Scientist: The target is the KH type-2 domain of small ribosomal subunit protein uS3 from Methanothermobacter thermautotrophicus.

Target sequence: IDEYLEKELERAGYGGMDVQVTPMGTMVVVYAERPGMVIGRGGKTVRAITQKLKNKFDLENPQVEVKEVD

Starting minibinder: MSERARERLLRHIDRIIDAAAEASRQGGSRSAIRRAVRRARRDYREFRRELGGDELAMSLLTLAILLSFAILARRAGISDASDLFRQILSDQ

Predicted starting complex, target first:
Amino acid sequence: IDEYLEKELERAGYGGMDVQVTPMGTMVVVYAERPGMVIGRGGKTVRAITQKLKNKFDLENPQVEVKEVD
Amino acid sequence: MSERARERLLRHIDRIIDAAAEASRQGGSRSAIRRAVRRARRDYREFRRELGGDELAMSLLTLAILLSFAILARRAGISDASDLFRQILSDQ
Repeated sequence: IDEYLEKELERAGYGGMDVQVTPMGTMVVVYAERPGMVIGRGGKTVRAITQKLKNKFDLENPQVEVKEVD
Repeated sequence: MSERARERLLRHIDRIIDAAAEASRQGGSRSAIRRAVRRARRDYREFRRELGGDELAMSLLTLAILLSFAILARRAGISDASDLFRQILSDQ
């Protein structure tokens, strides 16, 4: 019933995700068609998300990158 | 996006991350994951109703969902997190 949601995912440009957890840290890469739209004002909100993930999951040295698809 | 909208976004992000982290702390059982998915789905739909026209806010909330539940899935040994994402982000 939520066809808008599925189209919103396509319109948001989600292109996949790669999560790599190592002893040196956690690298999460999200592929998006419009990474600037996701990062926003200097990445401030993305950094807040990263910090919350660190605290709630006890991640060591988490890094989140948003990369362009194609 | 206004500061008020950002505060609402961060609150919803916090709830979603809490749901995934709670399931991870519970060992990532199927029942714990299913509960976390339902909580995240409800929160996502509520936020979309409030600020669904804000493309940046929706993208950031979706990012938080993808990140938190991918980490949960990895810790729980789930090789295909795509099903979890679909359950949260669609109305099935």

All structures and binding outcomes here are computed predictions, not measurements.

The first step is L60Q in the binder. What does it do?

Colleague: Leu60, on helix 3, rests against target Thr45. With glutamine, predicted affinity is much higher, and this becomes the incumbent, the design we build on. Gln60 keeps the packing and hydrogen-bonds to target Thr45 and the backbone of Val38 and Ile39, while nearby binder residues gain contacts with target Tyr14 and Val38. The amide probably satisfies polar groups that leucine cannot.

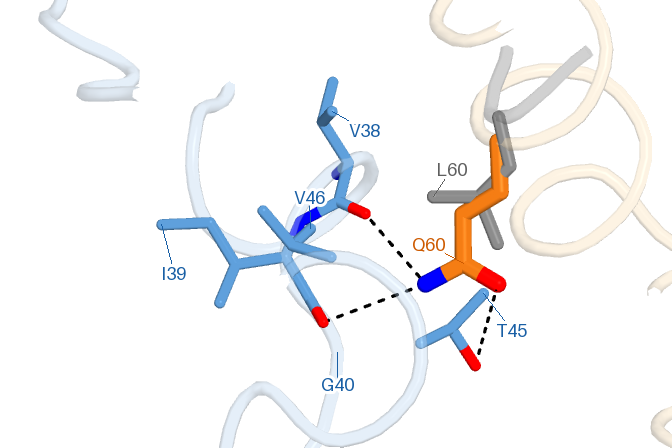
L60Q beside target Val38, Ile39 and Thr45, with the old side chain gray, the new one orange and target residues blue. In every panel, a dashed line is a polar contact in that particular model; the text follows the consensus of the predictions, so the two can differ.

Scientist: What about L63V, a turn further along?

Colleague: Leu63 touches target Tyr14 and Val30. The modelled interaction gets weaker, so leucine stays. Valine keeps Val30 but loses Tyr14, and the neighbouring contacts just gained disappear too. The shorter, beta-branched side chain probably fills this hydrophobic patch less well.

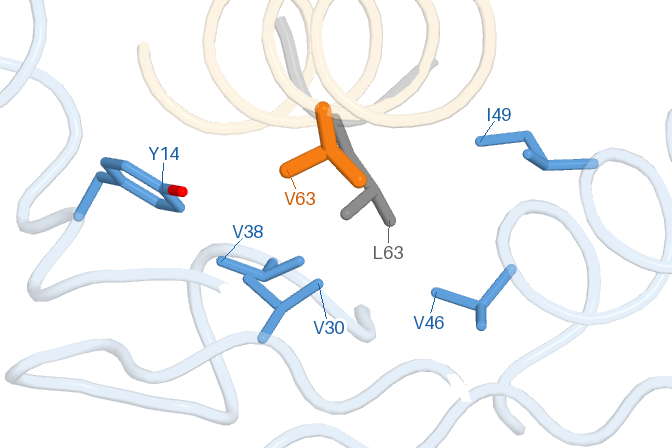
L63V near target Tyr14, Val30 and Val38.

Scientist: And S68D, also on helix 3?

Colleague: Ser68 lies against target Phe57. By the model, this variant is far less likely to bind, and it is dropped. No reliable complex emerges, so I can only infer that a carboxylate is costly to bury beside an aromatic ring.

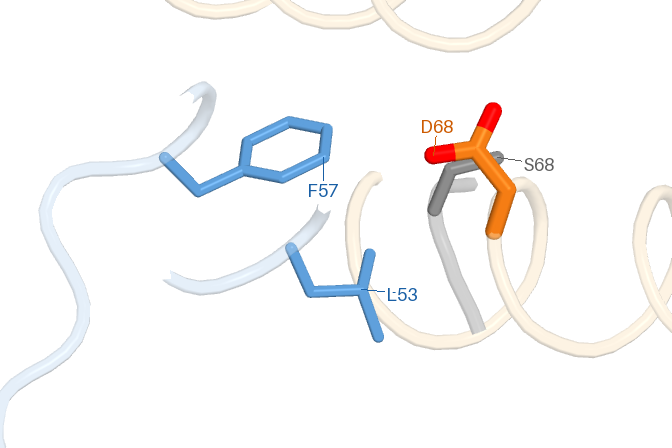
S68D beside target Leu53 and Phe57.

Scientist: How does I17M/L67A fare?

Colleague: Ile17, on helix 1, meets target Lys52, Leu53 and Lys56; Leu67, on helix 3, meets target Val28, Leu53 and Val64. Predicted affinity is higher, and both substitutions join the incumbent. Methionine keeps the same partners, while alanine retains only Leu53. Binder Glu3 and Asp14 gain salt bridges to target Lys44 and Lys56, though binder Arg86 loses its bridge to Asp2. Less bulk may let the helices settle differently, but neither substitution can be credited alone.

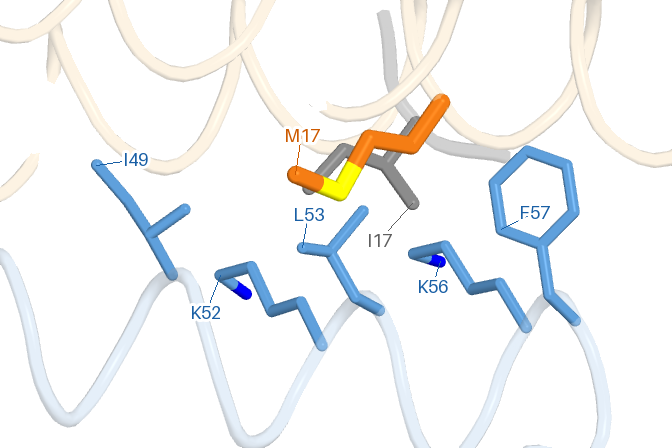
I17M among target Lys52, Leu53 and Lys56.

Scientist: What happens with S59D?

Colleague: Ser59, on helix 3, sits against target Val38. Predicted affinity is lower, so serine remains. Aspartate forms a salt bridge with target Arg11 in place of that contact. The pairing perhaps fails to repay the cost of stripping water from a charge.

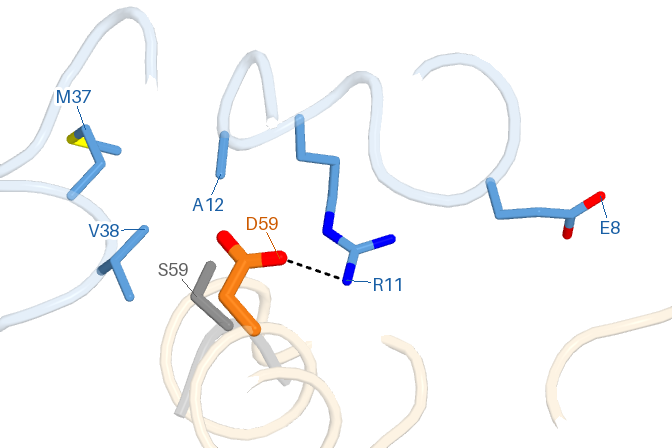
S59D near target Glu8, Arg11 and Val38.

Scientist: And S59W/F85D?

Colleague: Ser59 again starts on target Val38, and Phe85, on helix 4, touches the target's Met17. The modelled interaction gets much weaker, and the pair is discarded. Tryptophan reaches target Ala12, Tyr14 and Val38, but Asp85 finds no lasting partner, and binder Leu63 loses target Val46. Losing the phenylalanine's hydrophobic packing could be responsible, as could crowding by tryptophan.

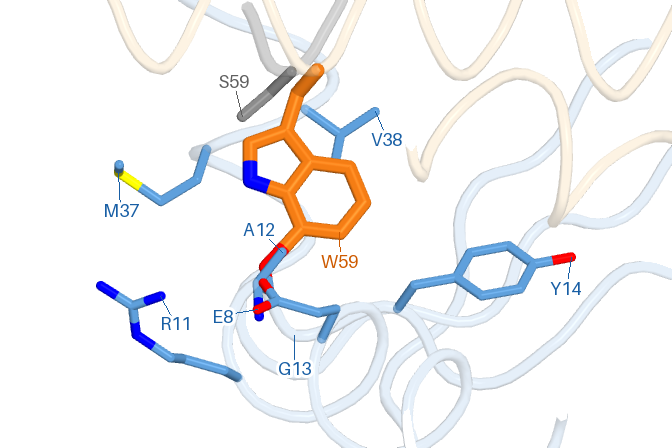
S59W beside target Ala12, Tyr14 and Val38.

Scientist: What does S24N do on helix 1?

Colleague: Ser24 contacts target Phe57. Predicted affinity is about the same, and the incumbent stands. Asparagine touches the same ring, although the bridge from binder Glu3 to target Lys44 goes. There seems to be room here for a slightly larger polar residue.

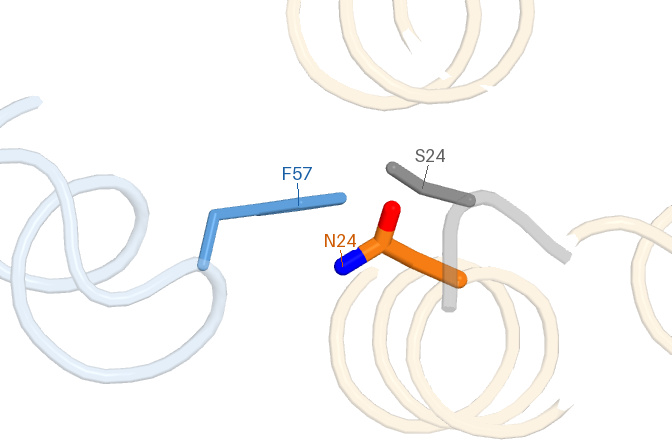
S24N next to target Phe57.

Scientist: And D91M, near the binder's end?

Colleague: Asp91 lies in a loop with no persistent hold on the target. The modelled interaction is essentially unchanged, so the substitution is not kept. Methionine finds no partner either, which probably explains why exchanging a charge for a hydrophobic group matters so little.

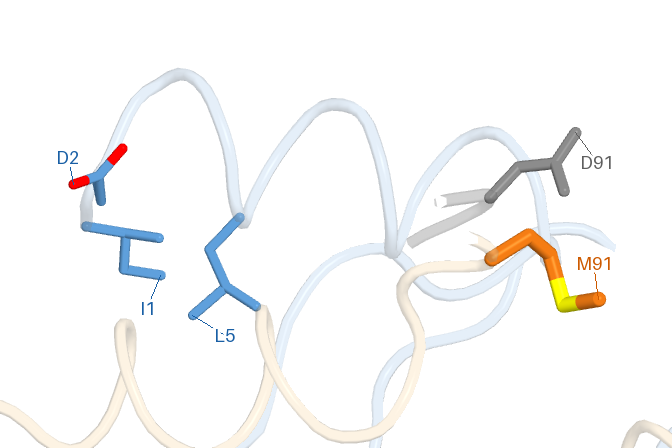
D91M with target Ile1, Asp2 and Leu5.

Scientist: What comes of L10S/A70K?

Colleague: Leu10, on helix 1, leans on target Ala48 and Lys52; Ala70, on helix 3, faces target Met17 and Val19. Binding is much less likely, by the model, and neither is retained. The binder has no dependable placement. Serine may give up useful packing, and lysine may force a long, charged chain against a nonpolar strand, but their effects cannot be separated.

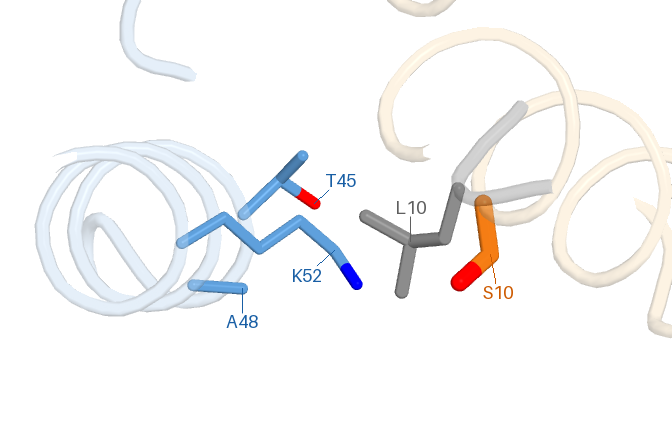
L10S, with the variant laid onto the earlier design's pose, near target Ala48 and Lys52.

Scientist: How about R74K?

Colleague: Arg74, on helix 3, lies along target Val21. Predicted affinity holds roughly level, and arginine stays. Lysine keeps that contact and hydrogen-bonds to the backbone of target Val19. Either long, positive side chain appears to suit this spot.

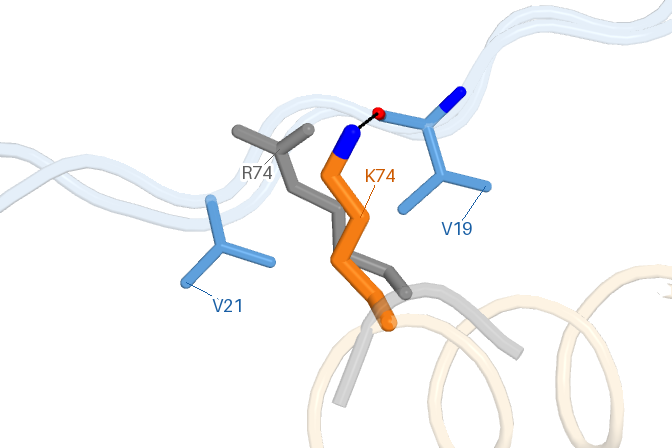
R74K beside target Val19 and Val21.

Scientist: What does S68A give?

Colleague: Ser68 is still against target Phe57. The design is about as likely to bind, by the model, so the incumbent is unchanged. Alanine keeps the ring contact, while binder Glu3 loses its salt bridge. Taken with S68D, this suggests that being small and uncharged matters more than having a hydroxyl.

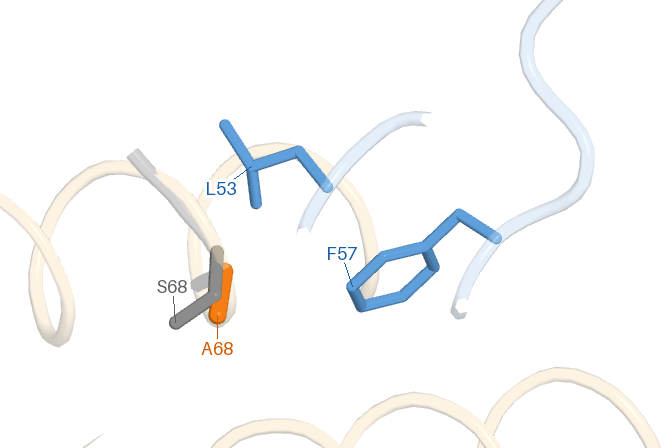
S68A beside target Leu53 and Phe57.

Scientist: And L63M/I71Y, both on helix 3?

Colleague: Leu63 now touches target Val30, Val46 and Val64, and Ile71 touches target Phe57. Predicted affinity is far lower, and both are set aside. Methionine spreads to target Tyr14, Val38 and Ile49, and tyrosine to Thr26 and Leu59. However, binder Arg75 loses its packing and backbone hydrogen bond with target Phe57. The tyrosine may displace it, though methionine could also contribute. Broader contact need not mean a better fit.

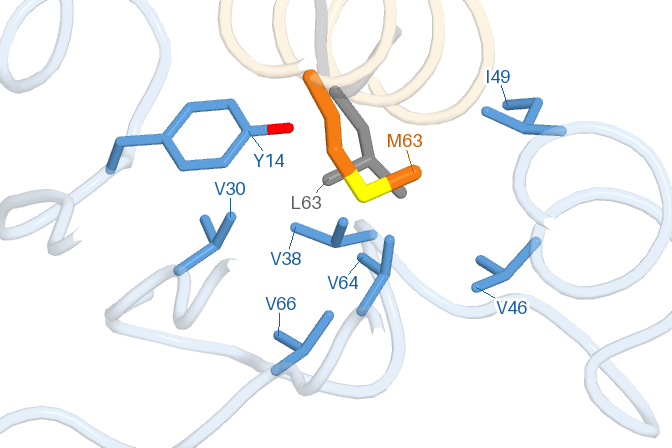
L63M among target Tyr14, Val30, Val46 and Ile49.

Scientist: What is the effect of A70G?

Colleague: Ala70 rests on target Met17 and Val19. The modelled interaction gets stronger, making this the incumbent. Glycine only grazes those residues, but binder Met17 and Leu63 now reach target Ile49, and binder Ile13 reaches Lys52. Binder Glu3 loses its bridge, and Leu66 leaves the target's Met17. Glycine usually destabilizes a helix, yet removing the methyl may let this one seat more closely.

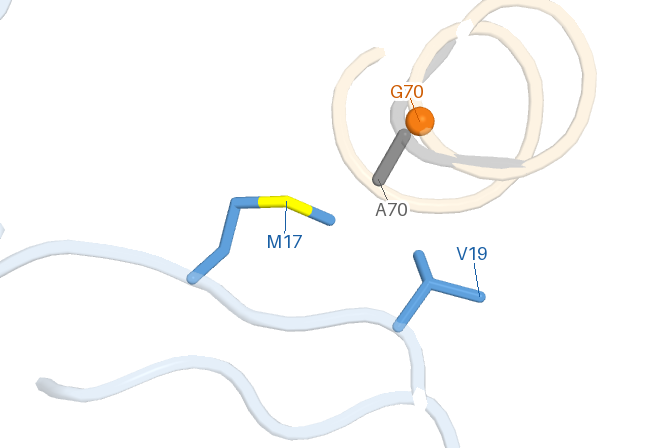
A70G facing target Met17 and Val19.

Scientist: And E55N, early in helix 3?

Colleague: Glu55 only brushes target Met37. Predicted affinity hardly moves, and glutamate remains. Asparagine makes no consistent contact, suggesting that this position contributes little in this pose.

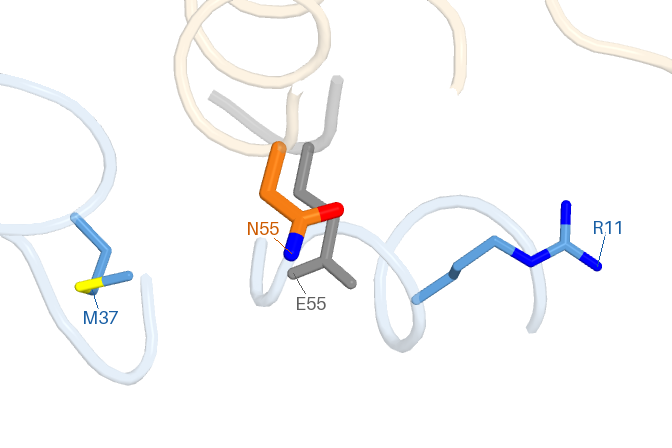
E55N near target Arg11 and Met37.

Scientist: What happens with R48Y/F85I?

Colleague: Arg48, on helix 2, forms a salt bridge with target Glu8, and Phe85 covers the target's Met17. The model makes binding far less likely, so the incumbent stays. There is no trustworthy arrangement to inspect. Losing the charge pair, the aromatic packing or both could explain it. As with S59W/F85D, the phenylalanine's share is not isolated.

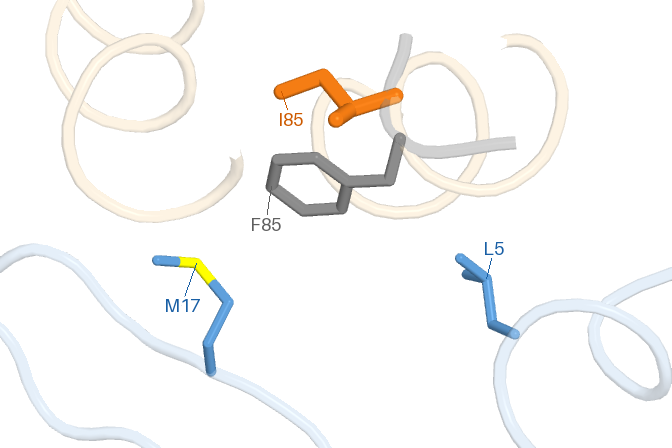
F85I, with the variant laid onto the earlier design's pose, near target Leu5 and Met17.

Scientist: And M17I/Q60L, which restores two starting residues?

Colleague: Binder Met17 touches target Ile49, Lys52, Leu53 and Lys56, while Gln60 hydrogen-bonds to target Val38, Ile39 and Thr45. Predicted affinity is about the same, and the incumbent is kept. Isoleucine has the same partners. Leucine loses the hydrogen bonds but lies against target Gly42 and Thr45, while binder Glu55 gains a salt bridge to Arg34 and binder Leu56 shifts to Met37 and Arg41. That rearrangement may compensate, so glutamine's earlier advantage seems to depend on its surroundings.

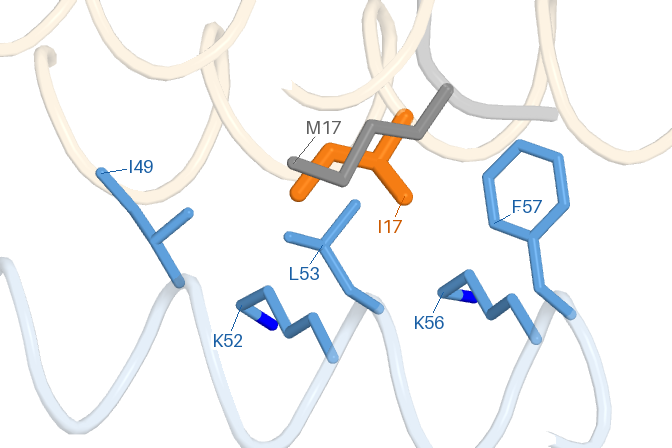
M17I among target Ile49, Lys52, Leu53 and Lys56.

Scientist: Which design is best overall?

Colleague: The one carrying I17M/L60Q/L67A/A70G. Its predicted affinity is much higher than the starting design's, and its interface is modelled with confidence.

Final sequence: MSERARERLLRHIDRIMDAAAEASRQGGSRSAIRRAVRRARRDYREFRRELGGDELAMSQLTLAILASFGILARRAGISDASDLFRQILSDQ

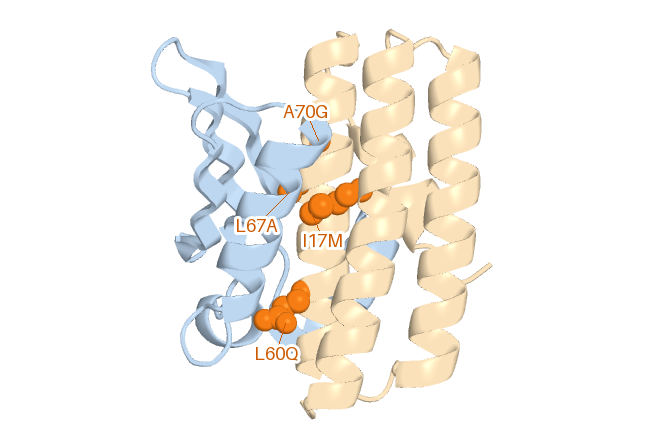
The whole final complex, with the target pale blue, the binder pale orange and side chains that differ from the start as orange spheres.

Scientist: So what does this target want from a binder?

Colleague: The predictions favor a closely fitting helix 3 on the target's hydrophobic face. Binder Leu63 lies among target Val30, Val38 and Ile49, and binder Ile71 meets Val28, Leu53 and Phe57. Around these aliphatic anchors, small residues are favored: glycine at 70, serine or alanine at 68, serine at 59, and alanine at 67, seen only alongside the change at 17. Glutamine at 60 supplies hydrogen bonds to the target backbone, although leucine does comparably in the final background with Ile17.

On helix 1, the favored design has methionine or isoleucine at 17, with Asp14 and Asp18 facing the target's Lys52 and Lys56 patch. It also keeps binder Arg75 on target Phe57, Arg48 on target Glu8 and Phe85 on target Met17, though the evidence for these comes from paired substitutions. Binder positions 24, 55, 74 and 91 tolerate the changes tried.

The predictions argue against aspartate at 59 or 68 and valine at 63. Less certainly, they also disfavor extra bulk at 59, 70 or 71, and giving up the hydrophobic packing of Leu10 or Phe85.